Binder design against an Alteromonadaceae ACT domain protein

A methionine sits midway along a strand of the target, an amino acid-binding ACT domain-containing protein from Alteromonadaceae, and offers both backbone and side chain to a 93-residue minibinder. All structures and effects on binding here are computed estimates, not measurements.

Target: MTHTINLIAQSRPETMERVLRVVRHRGFALNAVEMKNCDQSNTVNIQLTVSGERPISNLEHQLKKLYDVTELELNSALSQSAVAMNA

Starting binder: SNYVKRPAGAGIPMEITYKDNILTIQVRDREEIFDIKTFKSLAETGDAVYEPEEGLYYARVRVGNVEFDIIVRIVDGRMQLLMISPLYVYENQ

Here is the predicted structure of the unmutated complex.
């Protein structure tokens, strides 16, 4: 099952390393990542595309615990499909 | 040239994209593309350390004025990005 996670974090050298480590440690496959600095601020936007059969809430919870992460939004491909079928 | 080396920090315009066995790093107007052949070539020239048991490549590369640490695993024609971190910025004085 594929999930897209959008997060905003403080732009620190170790931020991406910590995010990727959490993804790996929670047993999700990393299919894609995009990281981009936002407007000369000290923040970075990160979009993760991950896949796995484990509950995504475990990954979401651990990412939210990172001290650099200030916002996180989860979009599941399965949830997106259910909404589209009902329209 | 005289360069000042400092730890990477906030405010450096950069974009990192990983998808479909391709890692792209853009720092300001400089862009570098890293695919499986790139990491194998880096290992052949000694610019990356290759660990064959796990298929790991440990590379330290510069894109623009920023130096990155990168770890990928390459097995059976597939690349997995394990770590990327900007380490240092090189500035002219």
């Amino acid at each position: 099952m594929t999930h897209t996670i959008n997060l905003i974090a403080q732009s620190r050298p170790e931020t991406m390393e910590r995010v990727l480590r959490v993804v790996r440690h929670r047993g999700f496959a990393l299919n894609a990542v995009e990281m981009k600095n936002c407007d000369q601020s000290n923040t970075v936007n990160i979009q993760l595309t991950v896949s796995g059969e484990r509950p995504i809430s475990n990954l979401e919870h651990q990412l939210k615990k990172l001290y650099d992460v200030t916002e996180l939004e989860l979009n599941s491909a399965l949830s997106q499909s259910a909404v589209a079928m009902n329209a | 040239s005289n360069y000042v080396k400092r730890p990477a920090g906030a405010g450096i315009p950069m974009e990192i994209t990983y998808k479909d066995n391709i890692l792209t790093i853009q720092v300001r107007d400089r862009e570098e593309i890293f695919d499986i052949k790139t990491f194998k070539s880096l290992a052949e020239t000694g610019d990356a350390v290759y660990e064959p048991e796990e298929g790991l490549y440990y590379a330290r590369v510069r894109v623009g004025n920023v130096e990155f640490d990168i770890i990928v695993r390459i097995v059976d024609g597939r690349m997995q990005l394990l770590m990327i971190s900007p380490l240092y910025v090189y500035e002219n004085q």

That methionine is target Met35. Binder strand 2 runs beside it, with Met14, Ile16 and Tyr18 forming backbone hydrogen bonds to target Asn37, Met35 and Val33, respectively. On binder strand 8, residues 81 to 86 meet target Pro13 and the helical residues Met16, Glu17, Leu20 and Arg24. This design is the first running best.

Trial 1. Provided Pro13His and Ile16Ser are present, the binder's hold is predicted to loosen greatly. No reliable bound arrangement emerges. Binder Pro13, in the loop before strand 2, only grazes target Asn37, whereas Ile16 rests against target Met35. Losing that hydrophobic contact to a small polar serine is the likelier cause, though neither mutation is tested alone.

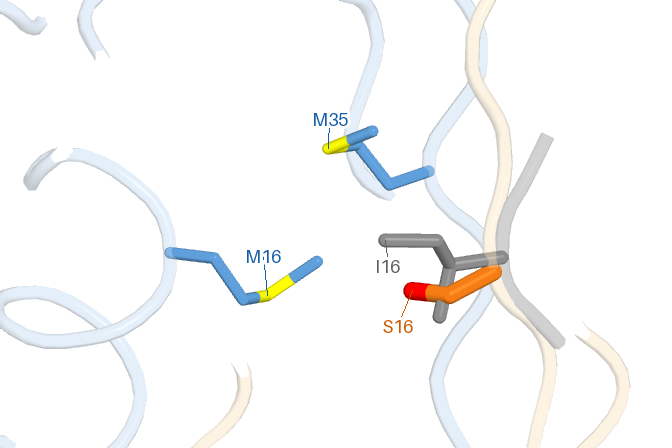
Ile16Ser overlaid on the earlier pose, with the old side chain gray, the new one orange, and target Met16 and Met35 blue. The close-ups each come from a single predicted structure, whose polar contacts are dashed; the text counts only contacts that most of the models share.

Trial 2. Pro13Leu, Tyr18Arg, Met83Ala and Ile84Leu are expected to weaken binding severely. The complex is too uncertain to inspect. In the running best, Tyr18 covers target Leu30, Ala32 and Val33, while Met83 and Ile84 meet the target helix. Arginine seems poorly suited to that nonpolar patch, but the other mutations may share the blame.

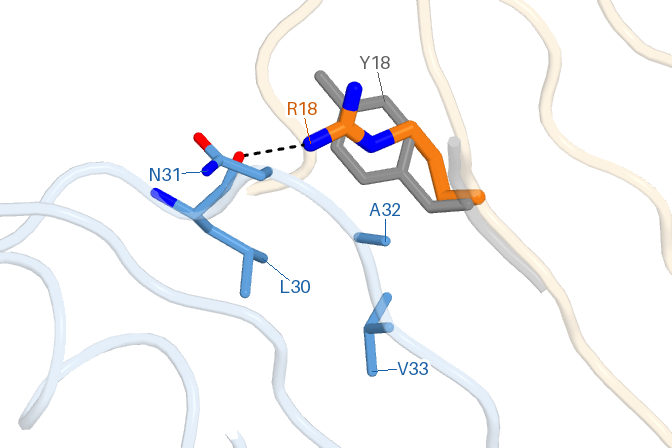
Tyr18Arg beside target Leu30, Asn31, Ala32 and Val33.

Trial 3. With Met14Gly, Thr17Ser, Leu81Lys and Met83Val applied, predicted binding is sharply reduced. The binder cannot be placed with confidence. Glycine may make strand 2 too flexible, and lysine puts a charge where Leu81 meets target Leu20, so both contacting strands could be disturbed.

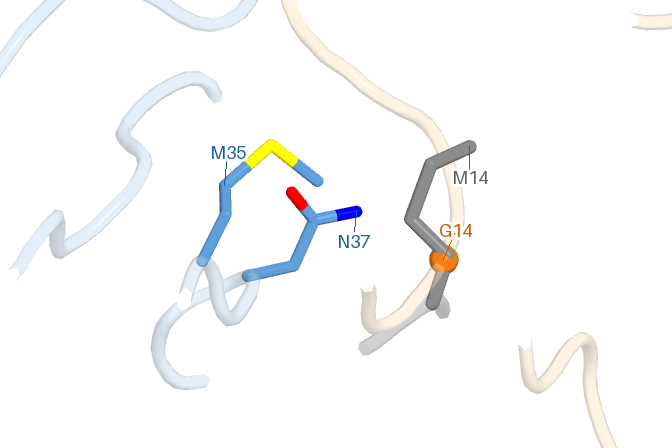
Met14Gly laid onto the earlier pose, near target Met35 and Asn37.

Trial 4. Provided Met14Asp and Thr17Val are present, the modelled hold tightens. Val17 now leans on target Glu34, which threonine scarcely reaches, and valine generally suits a strand. Asp14 keeps the backbone bond to target Asn37, but gives up contact with target Met35 and lies near the like charge of target Asp39. Binder Ile12, Ile84 and Ser85 also lose interactions, so the contacts explain the gain poorly. Both mutations enter the running best.

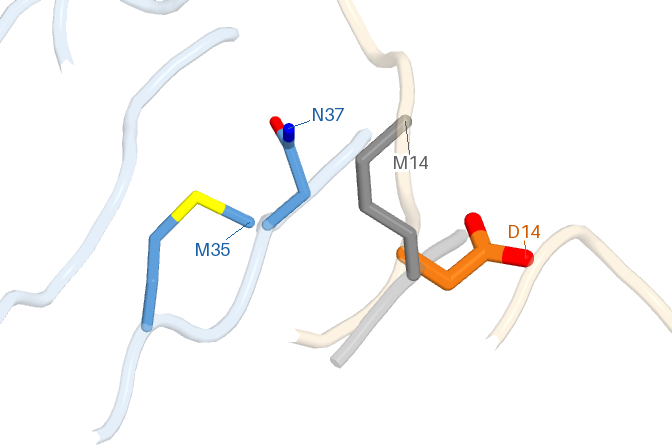
Met14Asp beside target Met35 and Asn37.

Trial 5. Asp14Leu and Met83Glu are expected to weaken binding. Leu14 restores contact with target Met35, and Glu83 forms salt bridges with target Arg21 and Arg24. However, Glu83 also brings a negative charge beside target Glu17, where methionine previously rests. That repulsion may outweigh the new attractions, and the pair is dropped.

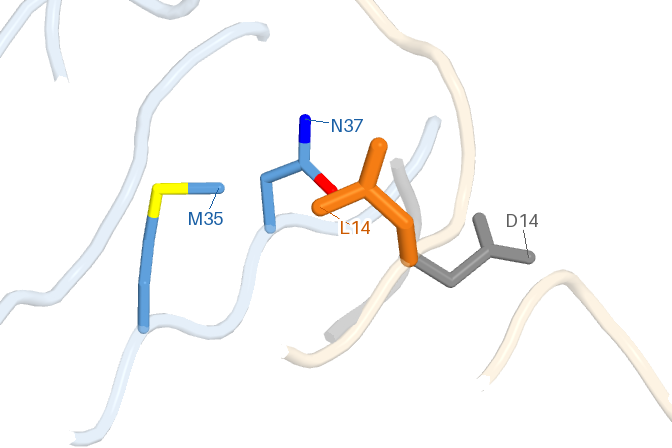
Asp14Leu beside target Met35 and Asn37.

Trial 6. With Leu82Ile and Ile84His applied to strand 8, computed binding is reduced. Position 82 loses its backbone hydrogen bond to target Arg24, perhaps because the branched isoleucine shifts the strand. His84, like the isoleucine it replaces, only skims the target helix, making the lost bond the more visible explanation.

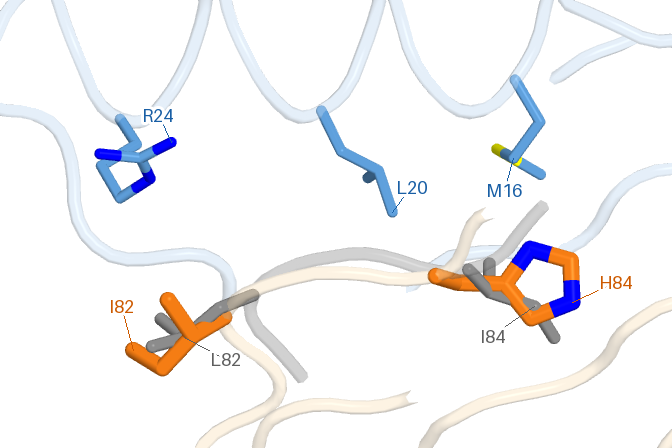
Ile84His and Leu82Ile near target Met16, Leu20 and Arg24.

Trial 7. Provided Gly11Ala and Tyr18Arg are present, the predicted hold loosens drastically. No dependable complex results. In the running best, the backbone of loop residue Gly11 bonds to target Ser11, and Tyr18 spans target Leu30 through Val33. Arginine at 18 is again suspect, although alanine could also restrict the loop.

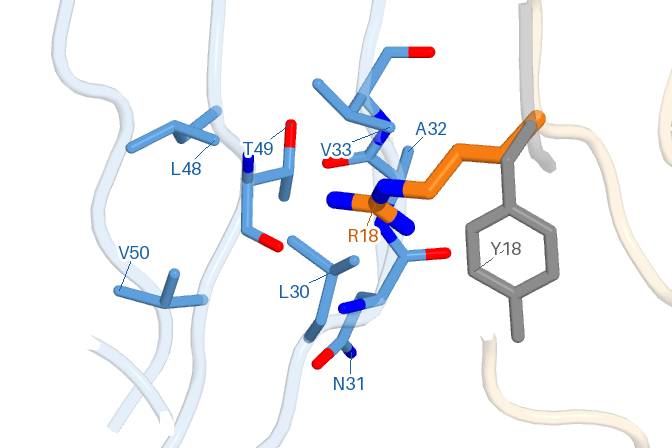
Tyr18Arg laid onto the earlier pose, with target Leu30 to Val33 and Leu48 to Val50.

Trial 8. Pro13Leu and Tyr18Val are expected to weaken binding greatly. Val18 keeps its backbone bond and side-chain contact with target Val33 but no longer reaches target Leu30, Asn31 or Ala32. Leu13 still touches target Met35 while losing the backbone bond that proline makes to target Asn37. Strand pairing at 18 appears insufficient without the ring's broad coverage.

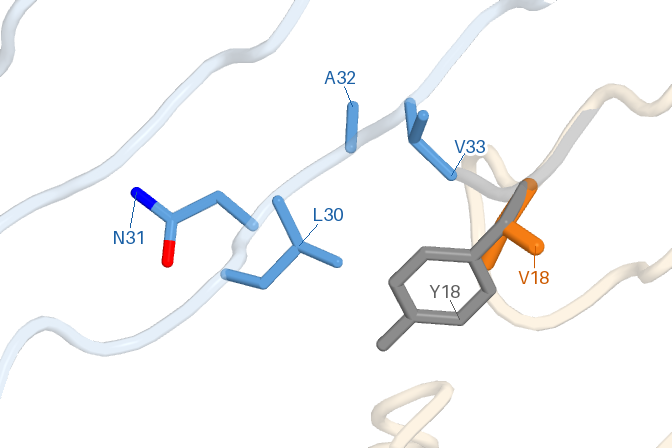
Tyr18Val beside target Leu30 to Val33.

Trial 9. With Ala10Leu, Ile12Pro, Glu15Arg and Ile16Met applied, modelled binding is reduced. Pro12 gains contact with target Ser11, Met35 and Val44, and the new methionine extends to target Val33, while Leu10 stays peripheral. Arg15 removes a like-charge pairing with target Glu34 but loses contact with target Lys36. That loss, or loop strain from proline, may cancel the benefit of extra packing.

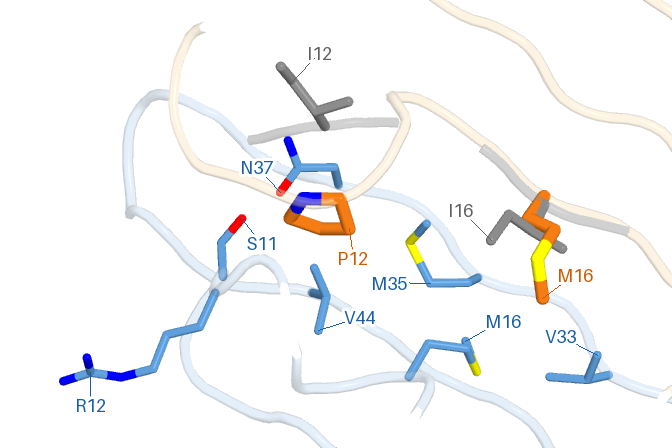
Ile16Met and Ile12Pro among target Ser11, Met16, Val33, Met35 and Val44.

Trial 10. Provided Asp14Trp and Ile16Lys are present, the hold is predicted to become far looser. The binder finds no convincing placement. In the running best, Ile16 nestles against target Met16 and Met35, and burying a lysine there is probably costly. The bulky tryptophan may add to the trouble.

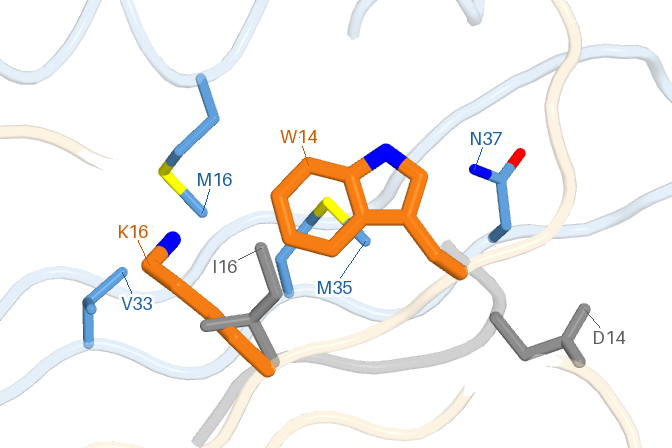
Ile16Lys and Asp14Trp laid onto the earlier pose, with target Met16, Val33, Met35 and Asn37.

Trial 11. Arg78Leu and Leu81Lys are expected to weaken binding sharply. Position 78 has no lasting target contact in either form. Lys81 abandons target Leu20 and Leu30 for target Arg24, and binder Leu82 loses its backbone bond to that arginine. This suggests that the two target leucines need a nonpolar partner.

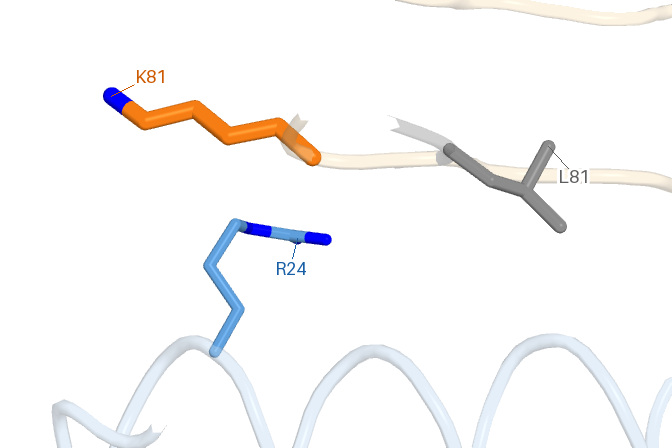
Leu81Lys near target Arg24, with the old binder laid onto the new pose.

Trial 12. With Ile12Asn, Asp14Glu, Tyr18Trp and Lys19Met applied, predicted binding is reduced. Asn12 adds hydrogen bonds to target Ser11 and the backbone of target Arg12, and touches target Met35 and Val44. Glu14, Trp18 and Met19 all keep their predecessors' partners. The contacts do not explain the decline.

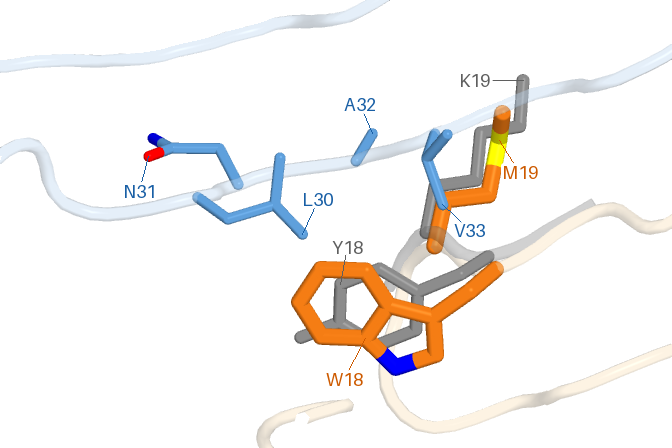
Tyr18Trp and Lys19Met beside target Leu30 to Val33.

Trial 13. Provided Gly9Lys, Ala10Gly, Pro13Val and Glu51Asp are present, the computed hold tightens. Val13 keeps contact with target Met35, though not proline's backbone bond to target Asn37. Loop positions 9 and 10 still only brush the target, and position 51, on strand 5, has no steady contact. Binder Asp14 is no longer close to target Asp39, so a rearranged loop may ease repulsion. No single mutation can be credited, and all four join the running best.

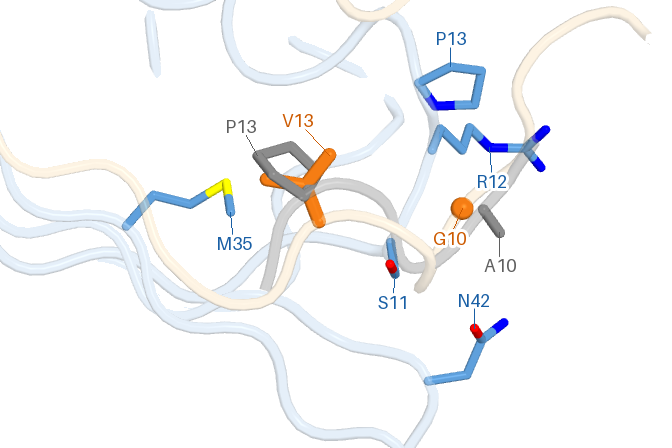
Pro13Val and Ala10Gly near target Ser11, Arg12, Pro13, Met35 and Asn42.

Trial 14. Val17Leu and Lys19Asn are expected to leave binding about as it is. Leu17 still lies against target Glu34, and Asn19 against target Ala32. These strand 2 positions seem to tolerate some variation, and the running best keeps Val17 and Lys19.

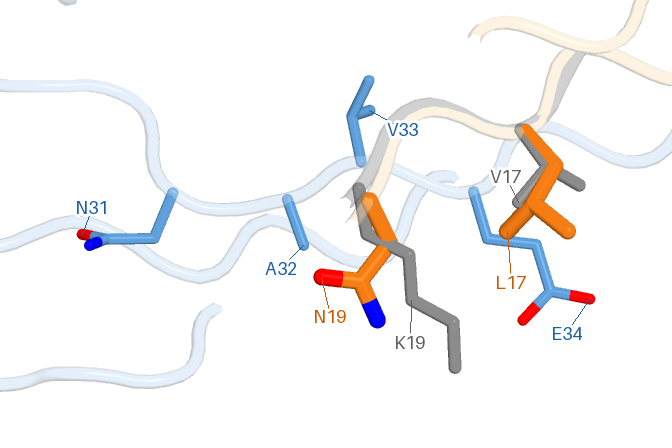
Val17Leu and Lys19Asn beside target Asn31 to Glu34.

Trial 15. With Gly11Phe, Tyr18Trp, Lys19Leu and Leu81Phe applied, modelled binding is greatly reduced. Phe11 trades the backbone bond to target Ser11 for packing against it and target Asn37, Asp39 and Asn42. Trp18 keeps its backbone bond, but side-chain contact with target Val33 passes to Phe81. Positions 17 and 19 slip from their partners, and Asp14 again nears target Asp39. The larger rings may together push the paired strands out of fit.

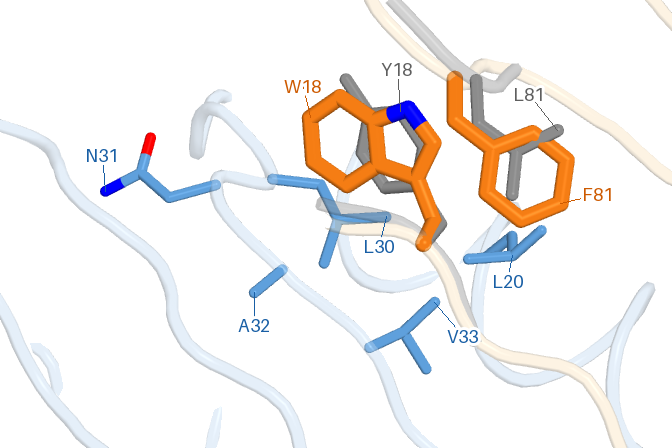
Tyr18Trp and Leu81Phe near target Leu20 and Leu30 to Val33.

Trial 16. Provided Gly10Thr, Gly11Arg, Glu15Ile and Tyr18Ala are present, the predicted hold loosens severely. Thr10 hydrogen bonds to target Ser11, and Arg11 bonds to target Asp39 and Asn42. Yet Ala18 retains only its backbone bond to target Val33, Ile15 hardly reaches target Lys36, and Val13 leaves target Met35. New polar contacts in the loop apparently cannot repay the packing lost along the strand.

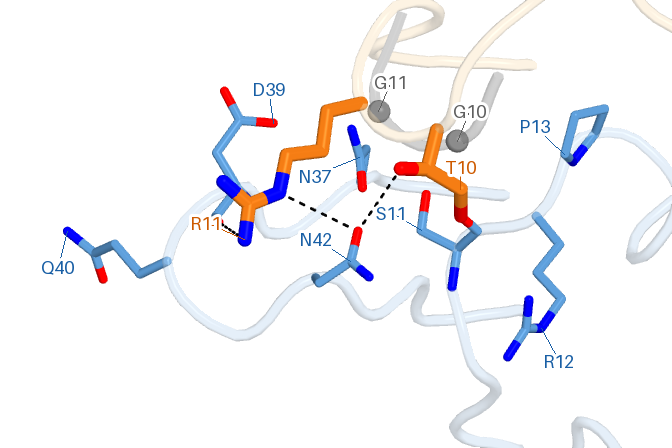
Gly11Arg and Gly10Thr among target Ser11, Arg12, Asp39 and Asn42.

Trial 17. Gly11Phe and Val17Pro are expected to weaken binding drastically. No trustworthy bound structure is obtained. Proline lacks a backbone amide hydrogen and fits strands poorly, so replacing the valine beside target Glu34 probably distorts strand 2. Phe11 may also cost the bond to target Ser11 again.

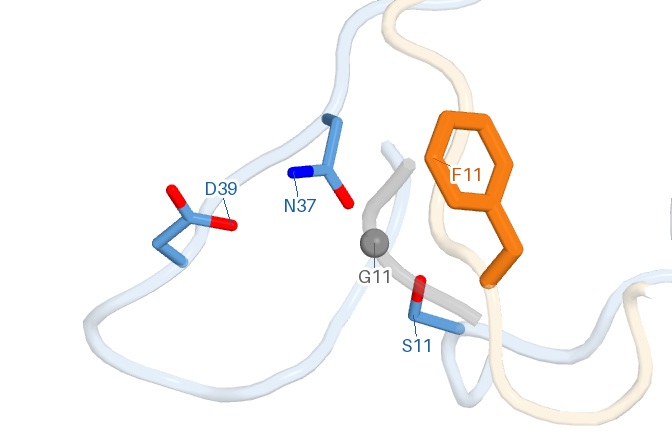
Gly11Phe laid onto the earlier pose, near target Ser11, Asn37 and Asp39.

Trial 18. With Lys9Leu and Tyr18Asp applied, computed binding is sharply reduced. The binder's position is left unresolved. Lys9 only grazes target Pro13, so the more plausible cause is a short, charged aspartate replacing the ring over target Leu30, Ala32 and Val33.

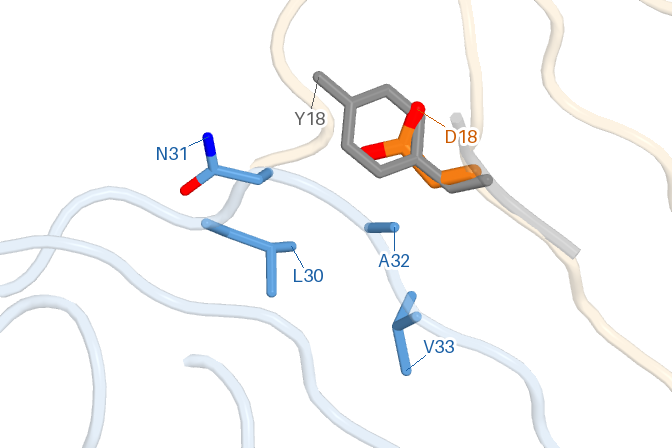
Tyr18Asp laid onto the earlier pose, beside target Leu30 to Val33.

The overall best is the design from trial 13, carrying Gly9Lys, Ala10Gly, Pro13Val, Met14Asp, Thr17Val and Glu51Asp. It is predicted to bind far better than the start, and its interface is modelled with confidence.

Final binder: SNYVKRPAKGGIVDEIVYKDNILTIQVRDREEIFDIKTFKSLAETGDAVYDPEEGLYYARVRVGNVEFDIIVRIVDGRMQLLMISPLYVYENQ

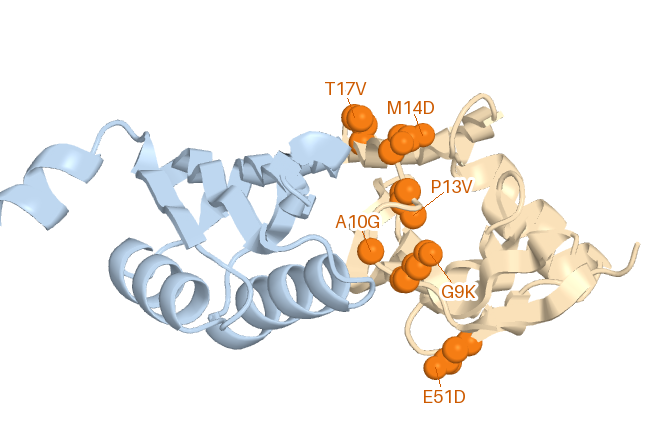
The final complex, with the target pale blue, the binder pale orange, and side chains that differ from the start as orange spheres.

For this target, the predictions favor a regular binder strand whose backbone at 14, 16 and 18 pairs with target Asn37, Met35 and Val33. They favor isoleucine at 16 against target Met16 and Met35, tyrosine at 18 over target Leu30, Ala32 and Val33, and a compact nonpolar residue such as valine at 13 beside target Met35. Glycine at 11 supplies a backbone bond to target Ser11, and Glu15 lies along target Lys36. Position 17 accepts valine or leucine, and 19 lysine or asparagine. Facing the helix, the favored arrangement has Leu81 on target Leu20, the Leu82 backbone bonded to target Arg24, and Met83 on target Glu17, with Pro86 against target Pro13 nearby.

Because every trial combines mutations, these preferences remain inferences. The predictions favor keeping charge away from binder positions 16, 18 and 81, proline out of the paired strand, and bulk away from 11. They also favor leaving Tyr18 in place, since every variant that replaces it fares worse, even with tryptophan, and preserving the strand's hydrophobic fit ahead of adding loop contacts.